Client: The target is a type IV secretion system protein from an unclassified Bartonella: MRNWLIGARTVYVDMRAEQDLINQTYSMTLPQSPAYRMLVEYHQQNDPYSRSANETVEVQVNAVIAISDDTWQIEWTETTRARTGAVNETKLWQATATVILATPKTEQQMMSNPIGLFVKQFAWTPRL

The starting binder is this nanobody: QVQLQESGGGLVQAGGSLRLSCAASGRTSGIQAMGWFRQAPGKEREFVAAILWFTGTTNYADSVKGRFTISRDNAKNTVYLQMNSLKPEDTAVYYCAAEGRESARTGRYYWGQGTQVTVSS

This is the structural model for those sequences.
């Protein structure tokens, strides 16, 4: 869960490092699921490669809490910095995610998600 | 850092049983999942079983389902693999892995050194 979130929300200056984070998050997201569709839509609307021209986003995960057998709550802090390094914003976030444990089927899934933890549904929101 | 140490491997006759252990030490508070993998000579490493640390939810490869059981002992930071009805095809080095607190950038998992399981006919 922690690694899935960091890959989804981090904005890095290095384009290859950013692509690796994005690829890791999608390898932990269940194909053809609501979570997969929401991530694709989020990244289309909030393209990290366009954002990295003006800012970086650092993610610090504060808590990962199992609410039930298949539902997790995640809390994290995002620090948005200008390219100069100045902090523009620090914001608290939370998410609820539903997961399934499944056998990794592809070499990419084995390398990036050998345990086979997949997100099938999620919702995230800023905290006050 | 998390260190993983496997034990319990050995030589057993077909139809026999073994129990593997994987003890985690170091900064174990960040462990969210653990699993077992195996690699036979000349083959790629394959998934065997995994367990979620907090919920205890399990998953098994089809080839071991019904024969192998993964379990955990939270107090000992240890995961187990009970291996029953062993077949010569189960012969491999068995590895334990854990998902740790590493940065998502590296995608890094913690791995043990492996323990040999040999099943003779």
């Amino acid at each position: 869960m922690r690694n899935w979130l960091i890959g989804a929300r981090t904005v890095y200056v290095d384009m290859r490092a950013e692509q690796d984070l994005i690829n890791q998050t999608y390898s932990m997201t269940l194909p053809q699921s609501p979570a997969y569709r929401m991530l694709v839509e989020y990244h289309q609307q909030n393209d990290p490669y366009s954002r990295s021209a003006n800012e970086t986003v650092e993610v610090q995960v504060n808590a990962v809490i199992a609410i039930s057998d298949d539902t997790w709550q995640i809390e994290w802090t995002e620090t948005t910095r200008a390219r100069t390094g100045a902090v523009n914003e620090t914001k608290l976030w939370q998410a609820t995610a539903t997961v399934i444990l499944a056998t990794p089927k592809t070499e990419q899934q084995m390398m990036s998600n050998p345990i086979g933890l997949f997100v099938k549904q999620f919702a995230w929101t800023p905290r006050l | 850092q998390v260190q993983l140490q496997e034990s319990g491997g050995g030589l057993v006759q077909a139809g026999g049983s073994l129990r593997l252990s994987c003890a985690a030490s170091g900064r174990t508070s960040g462990i969210q999942a653990m699993g077992w993998f195996r690699q036979a000579p000349g083959k790629e490493r394959e998934f065997v079983a995994a367990i979620l640390w907090f919920t205890g939810t399990t998953n098994y490869a089809d080839s071991v389902k019904g024969r192998f059981t993964i379990s955990r002992d939270n107090a000992k930071n240890t995961v187990y693999l009970q291996m029953n009805s062993l077949k010569p095809e189960d012969t491999a080095v068995y590895y334990c892995a854990a998902e740790g607190r590493e940065s998502a950038r590296t995608g890094r998992y913690y791995w043990g050194q492996g323990t040999q399981v040999t099943v003779s006919s």

Where does it sit?

Consultant: Numbering each chain sequentially, binder F37, Y109 and W111 gather around target P114, with F37 and Y109 also reaching target I115. CDR2 covers target strand residues A66 and L101, framework F47 rests on target T103 and P104, and CDR3 meets target R2 and N3. All structures and outcomes here are computed from predicted interfaces, not measured.

Client: What does the candidate with binder mutations N59A and E102L do?

Consultant: In CDR2, N59 lies against target L101 and A102 and hydrogen-bonds to T103; E102 in CDR3 has no stable partner. Predicted affinity falls sharply, and the binder cannot be placed reliably. Losing that hydrogen bond may be responsible, though the mutations are not separated.

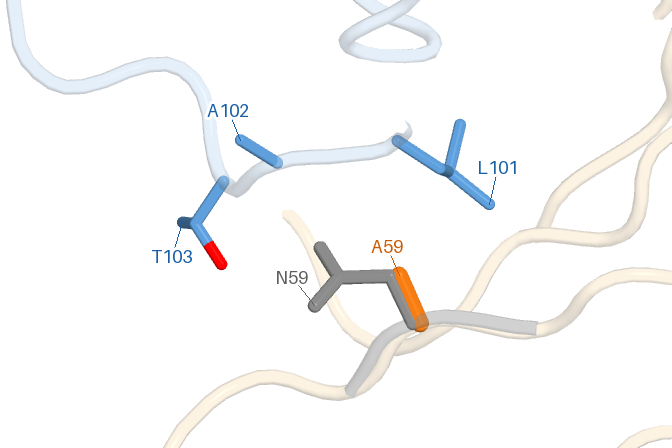
N59A overlaid on the earlier pose by target L101, A102 and T103, with the old side chain gray, the new orange and the target blue. Here and below, any dashes link polar atoms that lie close in one sampled model; the text follows the consensus of the predictions, so the two can differ.

Client: And G56S, E99D and R108K?

Consultant: CDR3's E99 grazes target M1 and L117, while G56 and R108 make no lasting contact. The set is predicted to be neutral. S56 brushes target D69, D99 brushes target I115, and K108 stays free. Extra packing elsewhere brings no evident benefit.

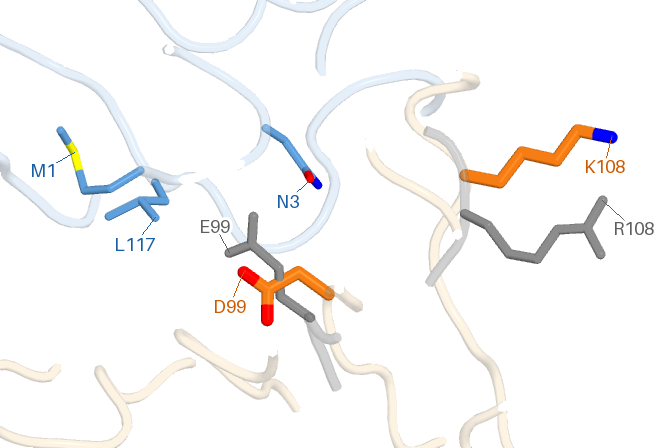
E99D and R108K with target M1, N3 and L117.

Client: What about M34V with R108K?

Consultant: M34 in CDR1 just reaches target I115, and R108 is unengaged. Predicted affinity holds steady, so the start remains our reference, the best design so far. Valine keeps the light touch and lysine adds none, which probably explains it.

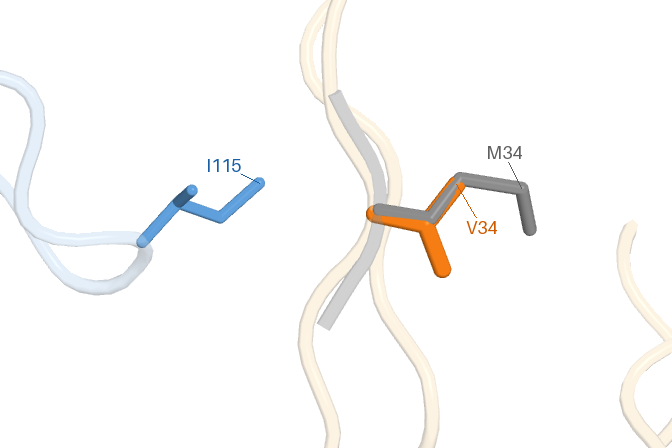
M34V near target I115, with the old binder overlaid on the new pose.

Client: F54E, R101I and S103Y?

Consultant: CDR2's F54 rests on target A66. In CDR3, R101's backbone hydrogen-bonds to target R2, and S103 skims target N3. Predicted affinity rises, and this becomes the reference. E54 lies against target A66 and W72, I101 against target R2, and Y103 against target I6, while binder R108 now engages too. Added packing and less positive charge beside target R2 may both help.

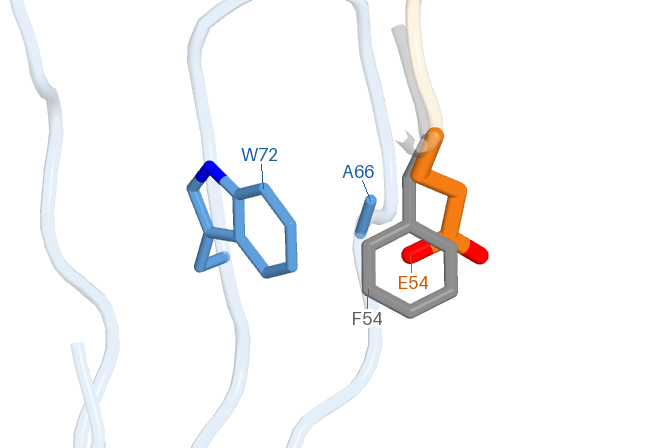
F54E beside target A66 and W72.

Client: From there, T58S and Y109H?

Consultant: CDR2's T58 grazes target L101. CDR3's Y109 hydrogen-bonds to target N113 and covers N113 through I115. The predicted loss is large. S58 keeps its touch, but H109 retains only target P114, and binder R108 loses contacts. Histidine seems too small and polar to cover this loop.

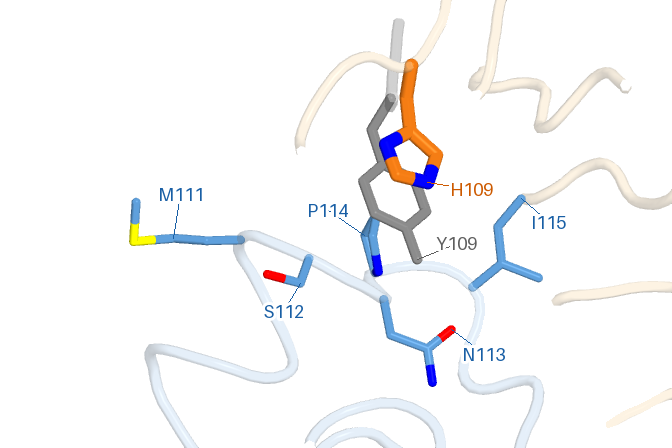
Y109H against target M111 through I115.

Client: How about T55G, T57S and R108K?

Consultant: In CDR2, T55 leans on target D69, and T57 brushes target D69 and L101. R108 meets target N3, Q24 and M28 and hydrogen-bonds to the S112 backbone. This candidate is less likely to bind, by the model. All three replacements make only glancing contacts, so trimming them probably costs packing.

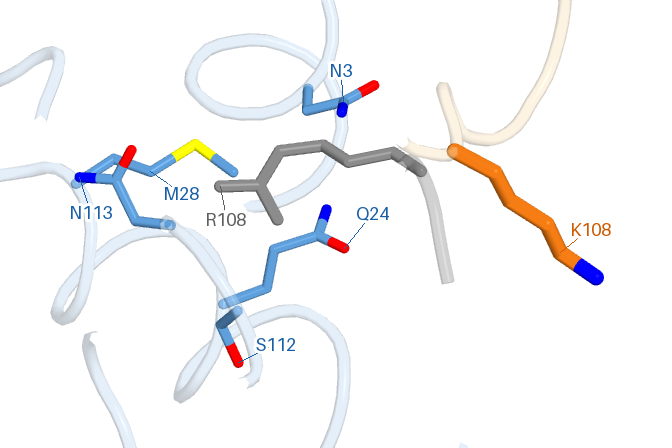
R108K among target N3, Q24, M28, S112 and N113.

Client: A50V with R108F?

Consultant: CDR2's A50 lightly touches target L101 and I115, and R108 holds the contacts just described. Predicted affinity decreases steeply, with no dependable pose. Valine may crowd a tight spot, and phenylalanine cannot supply arginine's side-chain hydrogen bonds; either could matter.

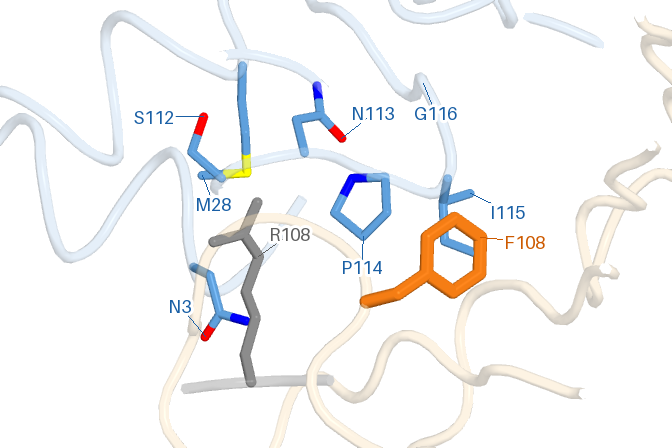
R108F overlaid on the earlier pose near target N3, M28 and S112 through G116.

Client: And Q32D with R108K?

Consultant: CDR1's Q32 skims target M1 and V64, while R108 still bonds to target S112. This is a predicted gain, and both mutations enter the reference. D32 hydrogen-bonds to the backbone of target M1 and R2 and forms a salt bridge with R2. K108 only grazes target Q24 and S112, so the acid at the target's positive N-terminus is the likelier cause.

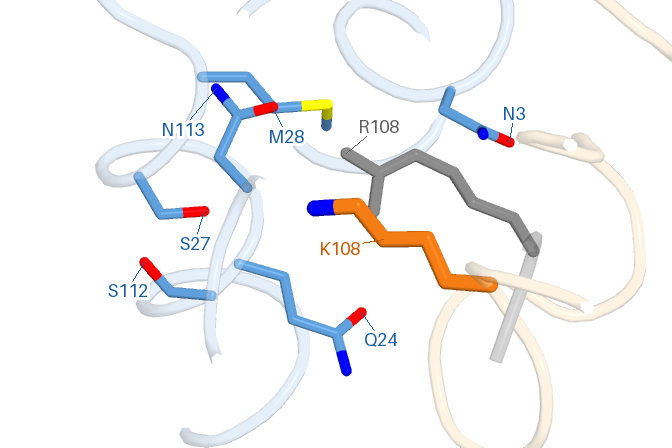
R108K with target N3, Q24, S27, M28, S112 and N113.

Client: What happens with E99V and R105I?

Consultant: E99 loosely borders target N3, M28, I115 and L117, and the backbone of CDR3's R105 hydrogen-bonds to target Q24. The pair is predicted to be strongly deleterious. V99 settles against target I115, but I105 disengages and binder D32 loses its bond to the target R2 backbone. Those lost bonds plausibly outweigh the new packing.

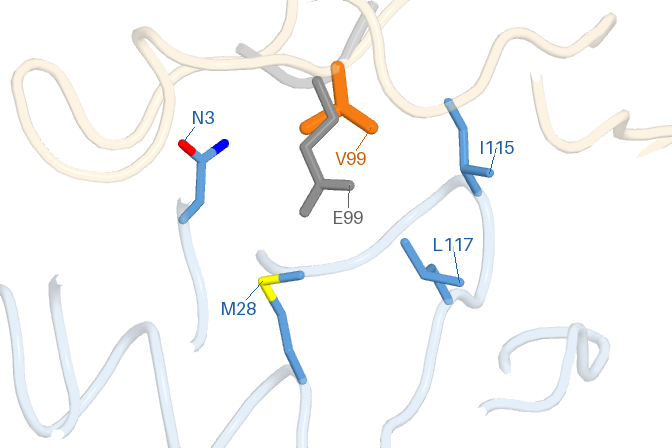
E99V amid target N3, M28, I115 and L117.

Client: L52T, G100Q and K108V?

Consultant: CDR2's L52 sits on target L101 and L117, G100's backbone hydrogen-bonds to target N3, and K108 brushes target Q24 and S112. Predicted affinity is essentially unchanged, and the reference stays. T52 meets target W72 and L101, V108 meets target Q24, and Q100 only skims target N3, which now bonds to binder D32. Gains and losses may cancel.

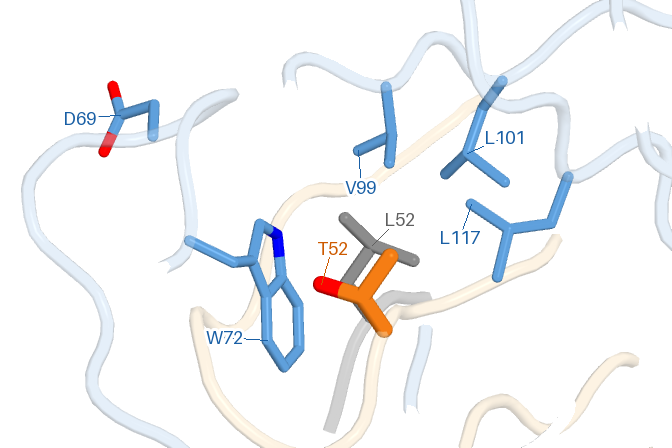
L52T facing target D69, W72, V99, L101 and L117.

Client: What of S29G, L52F and E102L?

Consultant: CDR1's S29 grazes target R2, L52 rests on target L101 and L117, and E102 grazes target N3. Predicted affinity falls. G29 loses contact, although F52 adds target W72 and I115, and L102 reaches target Q24. Binder T55 and T57 lose their hold on target D69, suggesting that the bulky ring displaces CDR2.

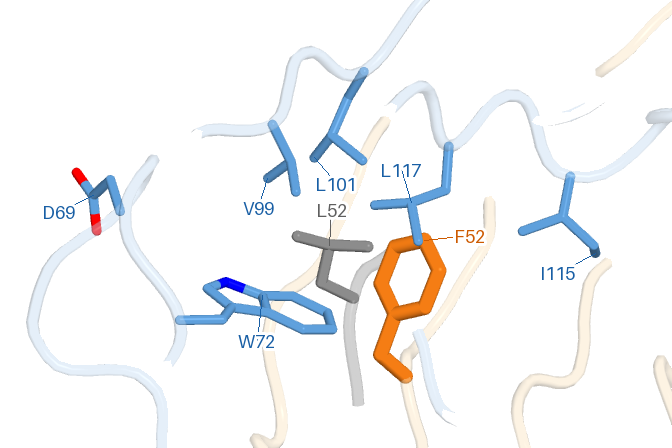
L52F among target W72, L101, I115 and L117.

Client: S29G with N59Y and K108R?

Consultant: S29 and K108 touch the target lightly, whereas N59 lies on target L101 and hydrogen-bonds to T103. By the model, this candidate is far less likely to bind, and its placement is uncertain. Earlier references carry R108, so suspicion falls more on tyrosine, which may not fit asparagine's space.

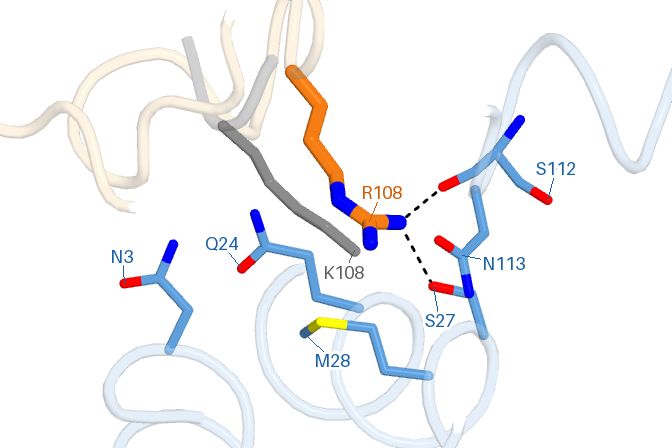
K108R near target N3, Q24, S27, M28, S112 and N113.

Client: L52N and G100S?

Consultant: L52 covers target L101 and L117, and G100 has its backbone bond to target N3. The result is a predicted loss. N52 merely skims target W72, V99, L101 and L117, and S100 loses the bond. An amide probably suits that hydrophobic patch poorly, though serine may contribute.

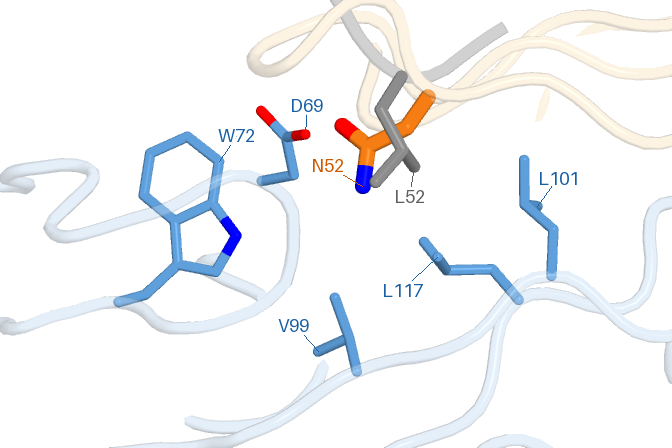
L52N beside target W72, V99, L101 and L117.

Client: N59F with K108M?

Consultant: N59 bonds to target T103 beside L101, and K108 brushes target Q24 and S112. Predicted affinity drops greatly, and no trustworthy pose emerges. Alanine, tyrosine and phenylalanine at binder 59 all accompany large losses, pointing to asparagine's size and hydrogen bond, although none appears alone.

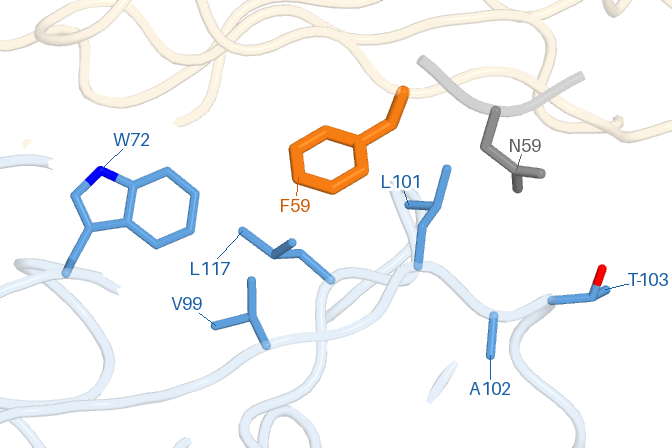
N59F with target W72, L101, A102 and T103.

Client: What about S29D and E102D?

Consultant: S29 just reaches target R2, and E102 target N3. Predicted affinity increases, making this the reference. D29 still only grazes target R2, D102 brushes target N3 and Q24, and binder L52 gains target W72. Attraction between D29 and that arginine could help, but the contacts explain little.

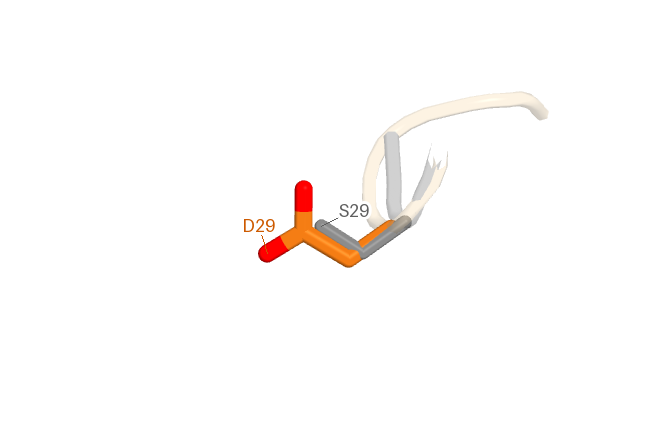
S29D, with no target residue close enough to draw.

Client: A50L and Y109R?

Consultant: A50 borders target L101 and I115, while Y109 covers target N113 through I115 and bonds to N113. The predicted loss is severe, leaving no reliable pose to inspect. As with earlier mutations here, extra bulk at 50 or removal of the tyrosine could be responsible.

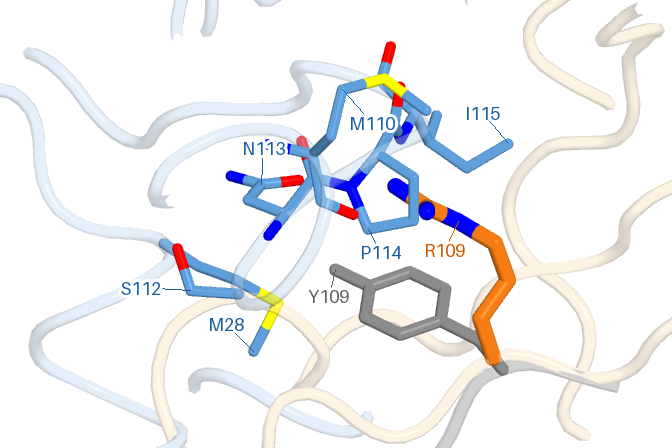
Y109R overlaid on the earlier pose by target M28, M110 and S112 through I115.

Client: E54G, E99K and R105N?

Consultant: E54 lightly touches target R2, V64, A66 and W72; E99 skims target M1, N3, M28, I115 and L117; R105 now rests on target A17. Together they are predicted to be highly deleterious, and the pose is unresolved. Removing acids and adding lysine near the target's positive N-terminus may hurt, as may losing R105.

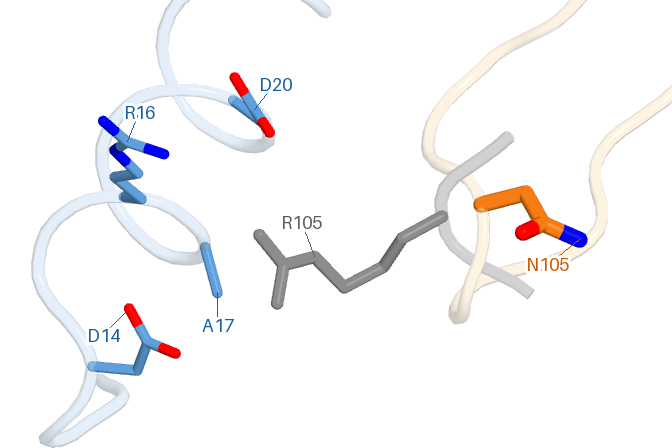
R105N near target D14, R16, A17 and D20.

Client: And D32E, E99L and I101L?

Consultant: D32 bonds to the backbone of target M1 and R2 and salt-bridges R2. E99 has those same loose contacts, and I101 lies against target R2 and I6. The set is predicted to be beneficial and is carried forward. E32 loses the salt bridge but keeps the backbone bonds, adds a bond to target N3 and reaches target L117. L99 touches only lightly, binder L101 retains target R2, and binder Y103 gains target N3 and Q24. Glutamate's longer reach may help, but no mutation is isolated.

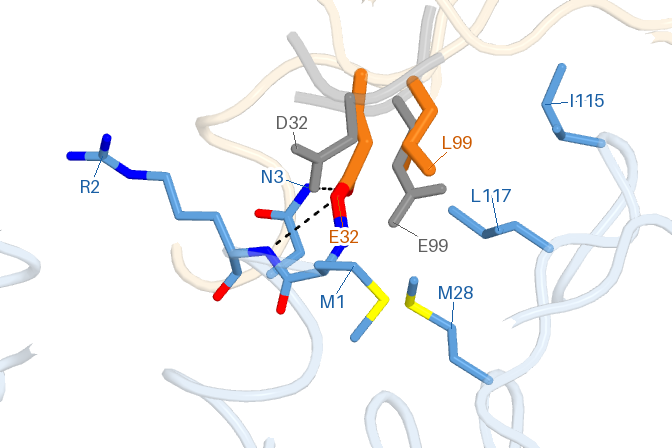
D32E and E99L with target M1, R2, N3, M28, I115 and L117.

Client: Which design is best overall?

Consultant: That last candidate, with a confidently modelled interface and predicted affinity far above the start: QVQLQESGGGLVQAGGSLRLSCAASGRTDGIEAMGWFRQAPGKEREFVAAILWETGTTNYADSVKGRFTISRDNAKNTVYLQMNSLKPEDTAVYYCAALGLDYARTGKYYWGQGTQVTVSS

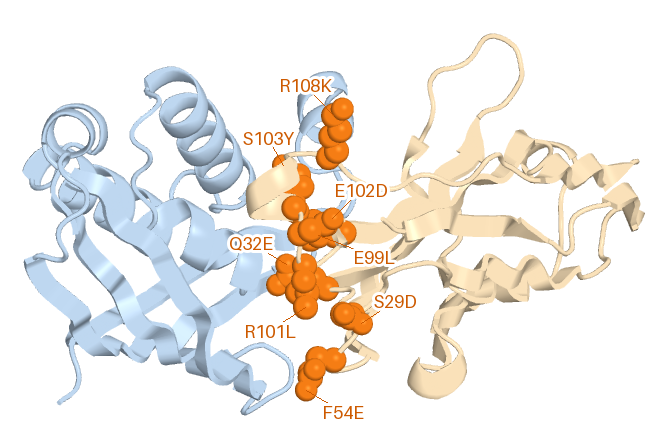
The final complex, target pale blue and binder pale orange, with side chains that differ from the start as orange spheres.

Client: So what does this target want from a binder?

Consultant: The predictions favor aromatic cover for target P114 and I115, from binder Y109 alongside the unvaried F37 and W111. Around target L101 and T103, they favor binder N59 for its hydrogen bond, a small A50 and a moderately sized residue at 52, leucine or possibly threonine. Binder T55 and T57 hold target D69.

At the target's N-terminus, they favor an acid at binder 32 that accepts backbone hydrogen bonds, perhaps helped by acids at 29 and 54. An aliphatic residue at binder 101 and tyrosine at 103 add packing, while the CDR3 backbone bonds to target N3.

They argue against replacing binder N59, Y109 or R105, enlarging A50, putting phenylalanine or asparagine at 52, or placing lysine at 99. Every candidate combines mutations, so each preference remains an inference.